# Changing a nanobody against a Microbacterium peptidase domain

The target is a peptidase S9 prolyl oligopeptidase catalytic domain-containing protein from Microbacterium sp. 18062, possibly one domain of it. The site spans largely hydrophobic helices, a short strand and neighbouring loops.

Target sequence: MHERLSQNIADGIVAAPLFLGQGIDDEVIPITMQRALDAKLCASGRTVETHEYPGRSHMGVIAQDSPLIDDLFAWADAVAAGAAPGNCGS

Starting nanobody: EVQLVESGGGLVQPGGSLRLSCAASGVTFSDHAMGWFRQAPGKGREFVATHASIFGIYRTNYADSVKGRFTISRDNAGNSVYLQMNSLRAEDTAVYYCLFVPLPGFIISPEDLYWGQGTQVTVSS

Backbone model:
Amino acid sequence: MHERLSQNIADGIVAAPLFLGQGIDDEVIPITMQRALDAKLCASGRTVETHEYPGRSHMGVIAQDSPLIDDLFAWADAVAAGAAPGNCGS
Amino acid sequence: EVQLVESGGGLVQPGGSLRLSCAASGVTFSDHAMGWFRQAPGKGREFVATHASIFGIYRTNYADSVKGRFTISRDNAGNSVYLQMNSLRAEDTAVYYCLFVPLPGFIISPEDLYWGQGTQVTVSS
Repeated sequence: MHERLSQNIADGIVAAPLFLGQGIDDEVIPITMQRALDAKLCASGRTVETHEYPGRSHMGVIAQDSPLIDDLFAWADAVAAGAAPGNCGS
Repeated sequence: EVQLVESGGGLVQPGGSLRLSCAASGVTFSDHAMGWFRQAPGKGREFVATHASIFGIYRTNYADSVKGRFTISRDNAGNSVYLQMNSLRAEDTAVYYCLFVPLPGFIISPEDLYWGQGTQVTVSS
């Protein structure tokens, strides 16, 4: 049981965790559309770690001073260590 | 199928230099982030450096402990990222892991994460 759960998370067989990063002021992809996707994924039982970046446009979310790449790398490290990071319902 | 191979590790004296390479195969580079983590014996993995290329714009970031001594770069033709490590110290001793993340969008799954197997760096007298 415990070994199979660890293998499923590590192997990505079922319910693999997801990372979503989005600028709140995105002019290309509206934040309401991304929030609807996040809600749909969470309702389906997916584990999702969502980061919204206040004051950031579509390109602003990848600016040098944006935390997105750092958040992504921290998430990637946690997943590699066998965690399933998520913040659905937060 | 994407694979990453790290190379360039080894034994070096304090104050010395090494250049790590991370070569990716089976991937067409467009928007992506690449970077390095390291793990010393008995310690947690820690971030070292990132290089991201998004819409032809490049950005880099470094952990405070390596700023001014380490430089991350990539070759323009391709599939490799490099970590030039100068002024090495005993505390830089670790296994260094490369991470590659293609960025087709900002929805990322573990299947989009490509880790190398690690290369040992040992800084010792």

All structures and outcomes here are computed, not measured. Numbering runs sequentially along each chain, without an antibody scheme. Each round modifies the best design so far and is compared with it. Changed residues belong to the binder, and the residues they touch belong to the target.

## Round 1: p.Gly35Lys + p.Thr50Ile + p.Phe106Leu

Problem: Gly35 grazes the target's Phe73, Thr50 rests against Ile69 and Phe73, and Phe106 skims Phe19, Leu20 and Gly21. Would these changes make a poorer binder?

Solution: Yes, a much poorer one is predicted, with no reliable pose. Lysine may crowd the space beside Phe73, but no change is tested alone. The starting design stays.

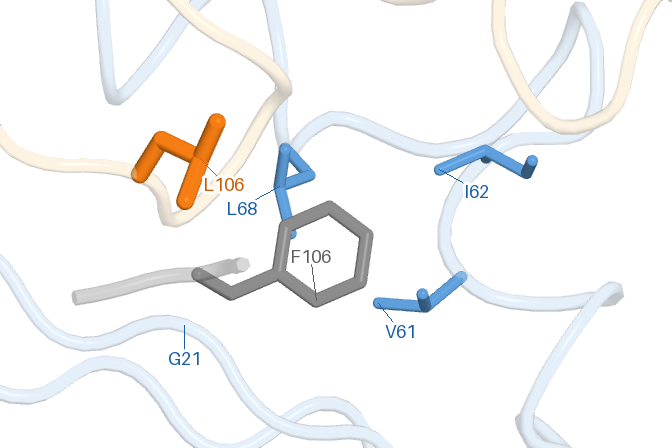
The p.Phe106Leu change overlaid on the earlier pose near Gly21, Ile62 and Leu68, with the old side chain gray, the new orange and target residues blue. Only one of the repeated predictions is pictured each time, with dashes for its possible hydrogen bonds; the description keeps to bonds found in a majority of the models.

## Round 2: p.Phe55Tyr + p.Ile107Met + p.Ile108Val

Problem: Phe55 touches the target's Met59 and Ile62, and Ile107 touches Leu20 and Leu37. Ile108 pairs backbones with Phe19 and contacts Phe19, Leu72 and Trp75. What is the impact on binding strength?

Solution: Predicted strength increases greatly, and all three changes are kept. Met107 and Val108 retain their predecessors' partners, while Tyr55 keeps only Met59. The binder's Arg59 moves from Ile62 and Ala63 to Ile69. A subtly better hydrophobic fit is possible, but the contacts hardly explain the gain.

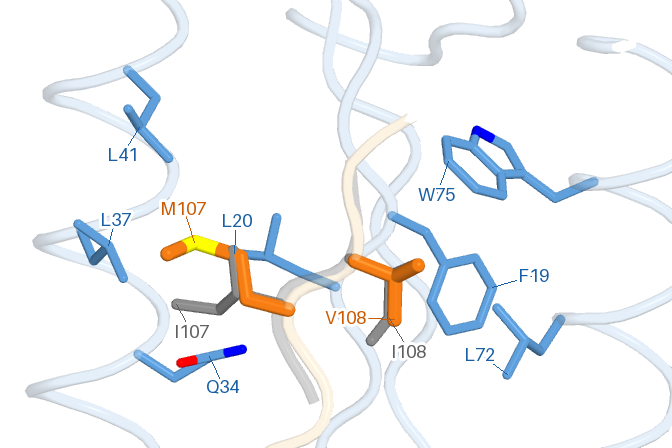
The p.Ile107Met + p.Ile108Val changes beside Phe19, Leu20, Leu37, Leu72 and Trp75.

## Round 3: p.Thr50Asp + p.Ile54Gln + p.Arg59Lys

Problem: Thr50 touches the target's Ile69 and Phe73, and Ile54 touches Ile62. Arg59 contacts Gln64 and Ile69, hydrogen-bonds to Ser66's backbone and forms a salt bridge with Asp70. What binding outcome is expected?

Solution: Probably greatly diminished binding, so the changes are dropped. No dependable pose emerges. Aspartate and glutamine plausibly pay a price for shedding water against hydrophobic partners.

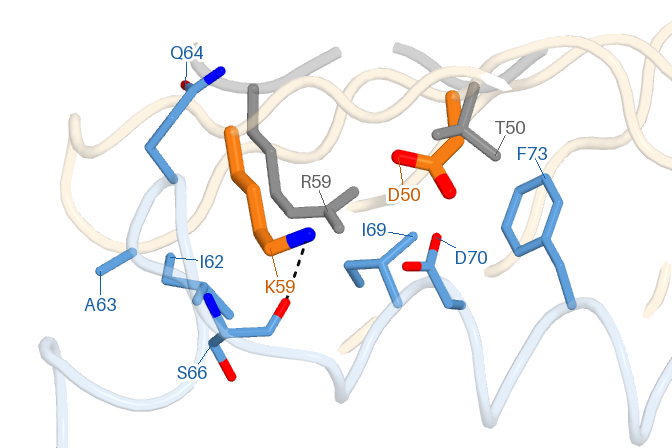
The p.Thr50Asp + p.Arg59Lys changes near Ser66, Ile69, Asp70 and Phe73.

## Round 4: p.Gly35Asp + p.Arg59His + p.Phe106Glu

Problem: Gly35 borders the target's Phe73, and Arg59 bridges to Asp70. Phe106 now pairs backbones with Gly21 and lies against Gly21, Ile62 and Leu68. True or false: these changes would cost binding.

Solution: True, much predicted binding is lost, and they are discarded. The complex cannot be modelled with confidence. Placing carboxylates in nonpolar surroundings is a likely cause.

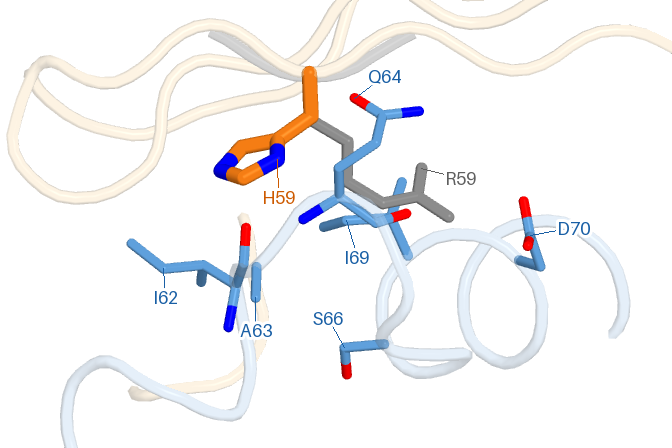
The p.Arg59His change overlaid on the earlier pose near Gln64, Ser66, Ile69 and Asp70.

## Round 5: p.Ser53Tyr

Problem: Ser53, in CDR2, has no steady contact with the target. Does the tyrosine variant outperform the best design so far?

Solution: Yes, it is predicted to, and it carries forward. Tyr53 also lacks a lasting partner, but the binder's Tyr55 gains the target's Ile62, while Arg59 releases Gln64. The benefit may be indirect, through the loop's shape.

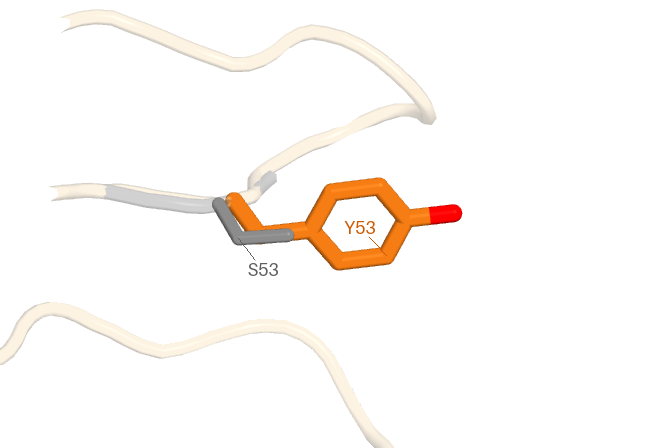
The p.Ser53Tyr change, with no target residue close enough to draw.

## Round 6: p.Thr50Ile + p.Tyr55Phe + p.Arg59Tyr

Problem: Thr50 meets the target's Ile69 and Phe73, Tyr55 meets His58, Met59 and Ile62, and Arg59 engages Ser66, Ile69 and Asp70. Suppose these changes were present. Would the binder be poorer?

Solution: Yes, far poorer in the prediction, so none is kept. Ile50 and Phe55 preserve the packing. Tyr59 touches Gln64 and Ile69 and hydrogen-bonds to Asp70, without the salt bridge or Ser66 bond. The binder's Trp115 loses Ala76. A rigid ring may fit poorly at position 59, though blame cannot be assigned.

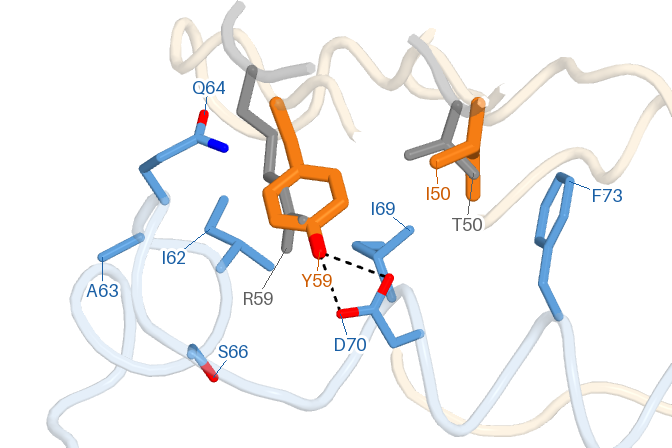
The p.Thr50Ile + p.Arg59Tyr changes beside Gln64, Ile69, Asp70 and Phe73.

## Round 7: p.Leu103Ile + p.Phe106Tyr + p.Ser109Arg

Problem: Leu103 touches the target's Leu72, Phe106 sits against Gly21, Ile62 and Leu68, and Ser109 brushes Pro17, Leu18 and Trp75. Identify the impact on binding strength.

Solution: Modelled strength decreases, and the variant is set aside. Ile103 keeps Leu72 and Arg109 reaches Leu18, but Tyr106 trades its partners, including the Gly21 backbone bond, for Ile29. The added hydroxyl may not suit that hydrophobic niche.

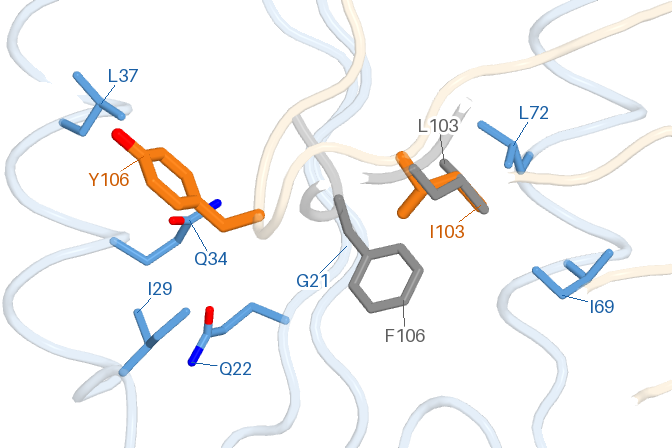
The p.Leu103Ile + p.Phe106Tyr changes near Gly21, Ile29 and Leu72.

## Round 8: p.His32Tyr + p.Ile57Arg + p.Tyr58Asp

Problem: Ile57 touches the target's Met59 and Ile62, while His32 and Tyr58 have no steady partners. What is the expected outcome?

Solution: Probably improved binding, and all three changes are adopted. Arg57 keeps Met59, Asp58 grazes Gln64, and Tyr32 makes no lasting contact. The binder's Arg59 regains Gln64, and Pro110 gains Trp75. Charges may suit the interface's rim, but the contacts leave the gain largely unexplained.

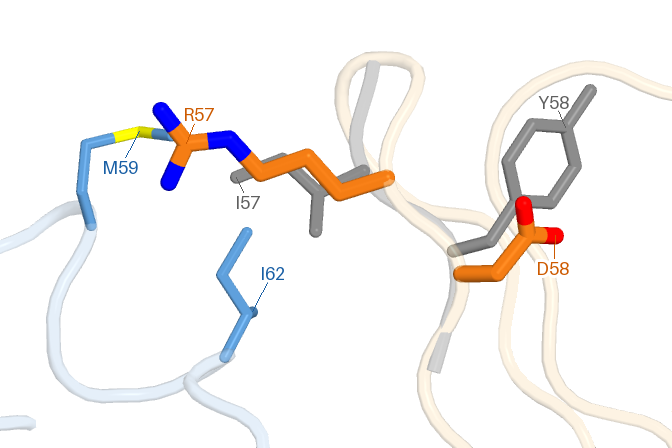
The p.Ile57Arg + p.Tyr58Asp changes near the target's Met59 and Ile62.

## Round 9: p.Thr50Phe + p.Ile54Pro + p.Val108Trp

Problem: Thr50 contacts the target's Ile69 and Phe73, Ile54 contacts Ile62, and Val108 nestles among Phe19, Leu72 and Trp75. True or false: these changes would sacrifice binding.

Solution: True, predicted binding falls, so they are dropped. Phe50 adds Asp70, Trp108 adds Leu68, and Pro54 moves to Ala63 and Gln64. However, the salt bridge from the binder's Arg45 to Asp77 disappears, as does Tyr55's hydrogen bond to His58. The larger rings may gain local contact at the expense of overall fit.

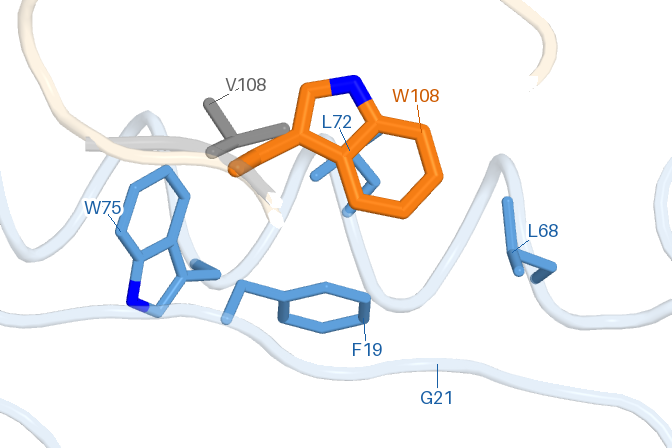
The p.Val108Trp change among Phe19, Leu68, Leu72 and Trp75.

## Round 10: p.Arg59Gln

Problem: Arg59 touches the target's Gln64 and Ile69, bonds to Ser66's backbone and pairs with Asp70's charge. Does glutamine outperform it?

Solution: No, they are predicted to perform alike, and arginine stays. Gln59 keeps Gln64 and Ile69 and hydrogen-bonds to Ala63's backbone instead. Asp70 loses both the salt bridge and its bond to the binder's Asn61. The charge pair therefore seems dispensable when a flexible polar side chain substitutes.

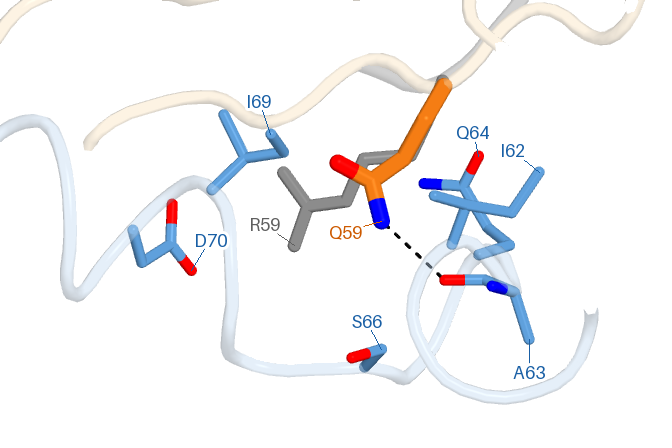
The p.Arg59Gln change near Ala63, Gln64, Ser66, Ile69 and Asp70.

## Round 11: p.Tyr55Gly + p.Asp58Tyr + p.Met107Thr

Problem: Tyr55 hydrogen-bonds to the target's His58 and covers Met59 and Ile62. Asp58 skims Gln64, and Met107 lies on Leu18 and Leu20. Would these changes make a poorer binder?

Solution: Yes, a poorer one is predicted, and they are discarded. Gly55 only brushes Met59, Tyr58 finds no steady partner, and Thr107 keeps just Leu20. The smaller residues at 55 and 107 probably bury less hydrophobic surface.

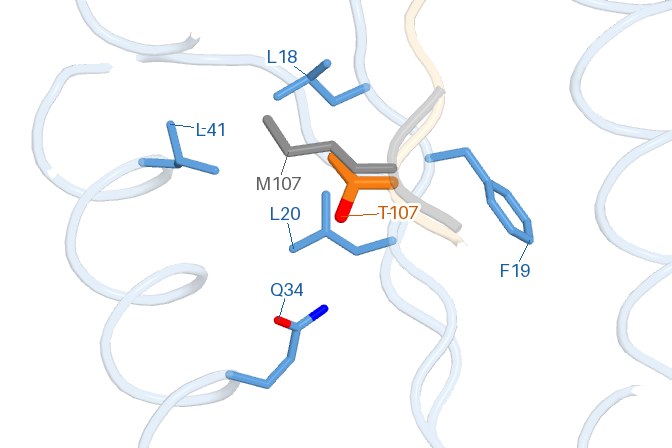
The p.Met107Thr change beside Leu18, Phe19 and Leu20.

## Round 12: p.Tyr55Val + p.Val108Leu + p.Pro110Ile

Problem: Tyr55 engages the target's His58, Met59 and Ile62. Val108 meets Phe19, Leu72 and Trp75, and Pro110 meets Ala16, Pro17, Trp75 and Val79. How is binding strength affected?

Solution: Computed strength drops sharply, and nothing is kept. No trustworthy pose remains. All the replacements are hydrophobic, so the trouble may be shape, proline's lost rigidity or tyrosine's lost hydrogen bond.

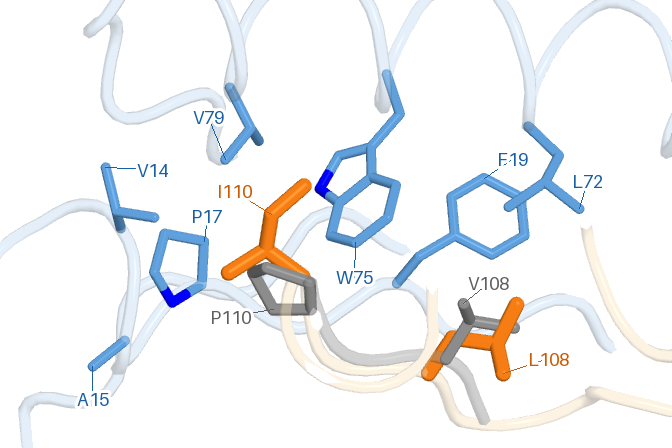
The p.Val108Leu + p.Pro110Ile changes near Pro17, Phe19, Trp75 and Val79.

## Round 13: p.Thr50Ser + p.Leu103Asp + p.Ser109Val

Problem: Thr50 touches the target's Ile69 and Phe73, Leu103 touches Leu72, and Ser109 grazes Pro17, Leu18 and Trp75. What outcome is expected?

Solution: Probably much diminished binding, so the variant is dropped. Val109 reaches Leu18, but Ser50 loses Ile69 and Asp103 leaves Leu72. The pose shifts, and the binder's Arg59 loses Ser66, Ile69 and Asp70. Reduced nonpolar contact may loosen the hold on this helix.

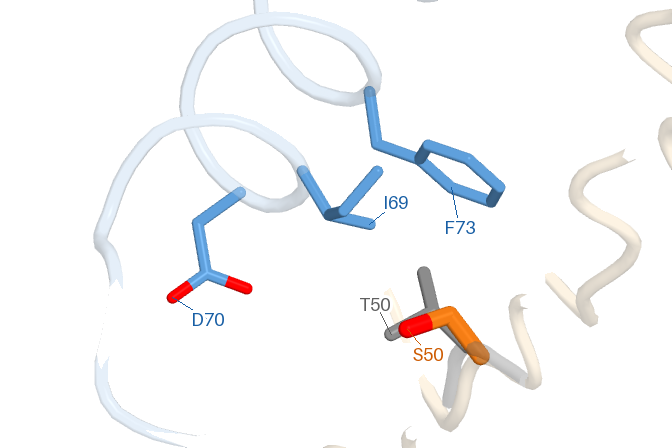
The p.Thr50Ser change beside Ile69, Asp70 and Phe73.

## Round 14: p.Arg59Tyr + p.Met107Trp + p.Val108Met

Problem: Arg59 bonds to the target's Ser66 and Asp70, Met107 touches Leu18 and Leu20, and Val108 touches Phe19, Leu72 and Trp75. True or false: these changes would cost binding.

Solution: True, the predicted loss is large, and none carries forward. Tyr59 hydrogen-bonds to Asp70 but loses Ser66, Trp107 trades Leu18 for a bond to Gln34, and Met108 keeps its partners. The binder's Thr50, Leu103 and Phe106 lose Ile69, Leu72 and Ile62, respectively, suggesting that added bulk disturbs nearby packing.

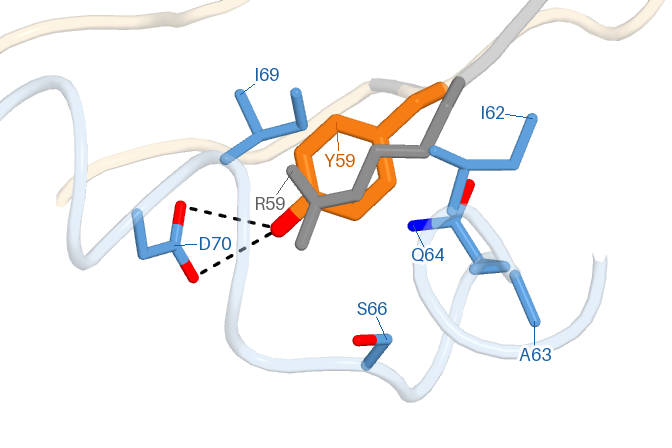
The p.Arg59Tyr change near Gln64, Ser66, Ile69 and Asp70.

## Round 15: p.Gly35Leu

Problem: Gly35 makes only glancing contact with the target's Phe73. Does leucine outperform it?

Solution: No, it is predicted to underperform badly, so glycine stays. Leu35 merely brushes Ile69 and Leu72, and the pose moves: the binder's Ala33 loses Phe73, Phe37 loses Asp77, and Thr50 loses Ile69. Glycine probably leaves room for the helix, which also fits the lysine and aspartate results.

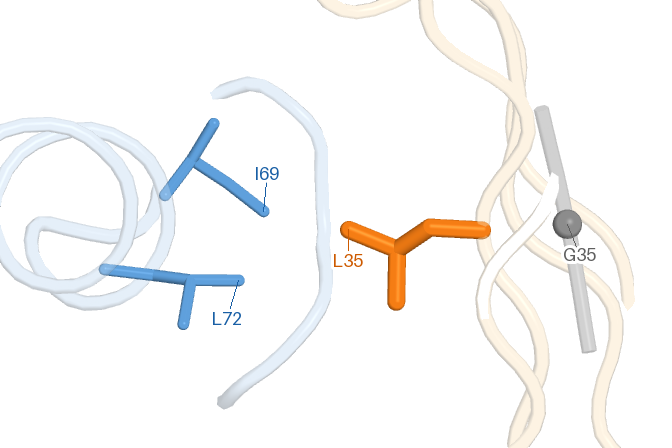
The p.Gly35Leu change near Ile69 and Leu72, with the old binder overlaid on the new pose.

## Round 16: p.Ile54Thr + p.Asp58Glu + p.Leu113Ser

Problem: Ile54 rests on the target's Ile62, Asp58 grazes Gln64, and Leu113 covers Trp75 and Ala76. Suppose these changes were present. Would the binder be poorer?

Solution: Yes, much poorer by prediction, and they are discarded. No convincing pose is found. Smaller, polar residues at 54 and 113 probably give up useful hydrophobic packing.

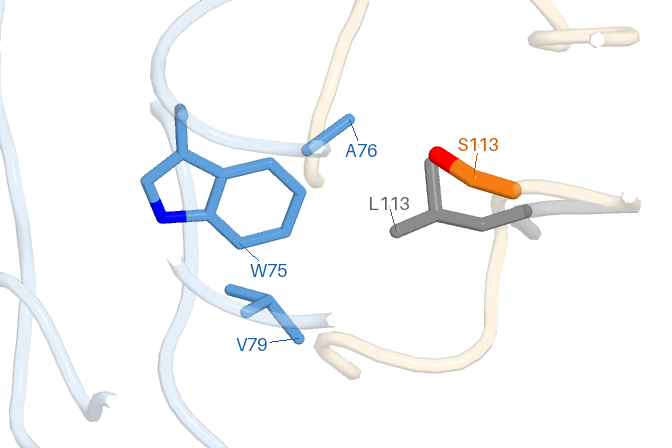
The p.Leu113Ser change overlaid on the earlier pose near Trp75, Ala76 and Val79.

## What this target wants from a binder

The best design comes from round 8 and carries p.His32Tyr + p.Ser53Tyr + p.Phe55Tyr + p.Ile57Arg + p.Tyr58Asp + p.Ile107Met + p.Ile108Val. It is predicted to bind far better than the start, with a confidently modelled interface.

Final sequence: EVQLVESGGGLVQPGGSLRLSCAASGVTFSDYAMGWFRQAPGKGREFVATHAYIYGRDRTNYADSVKGRFTISRDNAGNSVYLQMNSLRAEDTAVYYCLFVPLPGFMVSPEDLYWGQGTQVTVSS

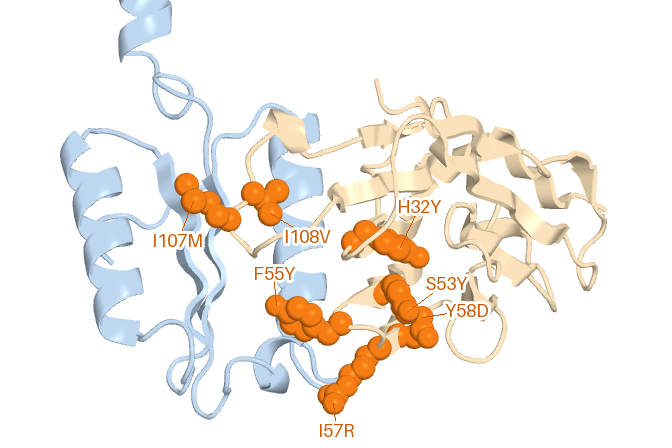
The final complex, with the target pale blue, the binder pale orange and side chains differing from the start as orange spheres.

The predictions favor a close hydrophobic fit around the target's Ile69, Leu72, Phe73 and Trp75. The binder's Ala33, Phe37, Phe47, Thr50 and Leu99 surround Phe73, with Gly35 apparently leaving necessary space. In CDR3, they favor nonpolar Leu103, Phe106, Met107, Val108, Pro110 and Leu113, with 106 and 108 pairing backbones with the target's strand.

In CDR2, they favor hydrophobic Ile54, Tyr55 against the target's His58, Met59 and Ile62, and flexible, polar arginine or glutamine at 59. Tyr53 appears to help indirectly, and the binder's Arg45 pairs with the target's Asp77.

The predictions argue most directly against bulk at binder position 35. With less certainty, because those changes come in groups, they also disfavor replacing Thr50, putting rings at 59, enlarging Val108, and placing charged or small polar residues against the hydrophobic patches.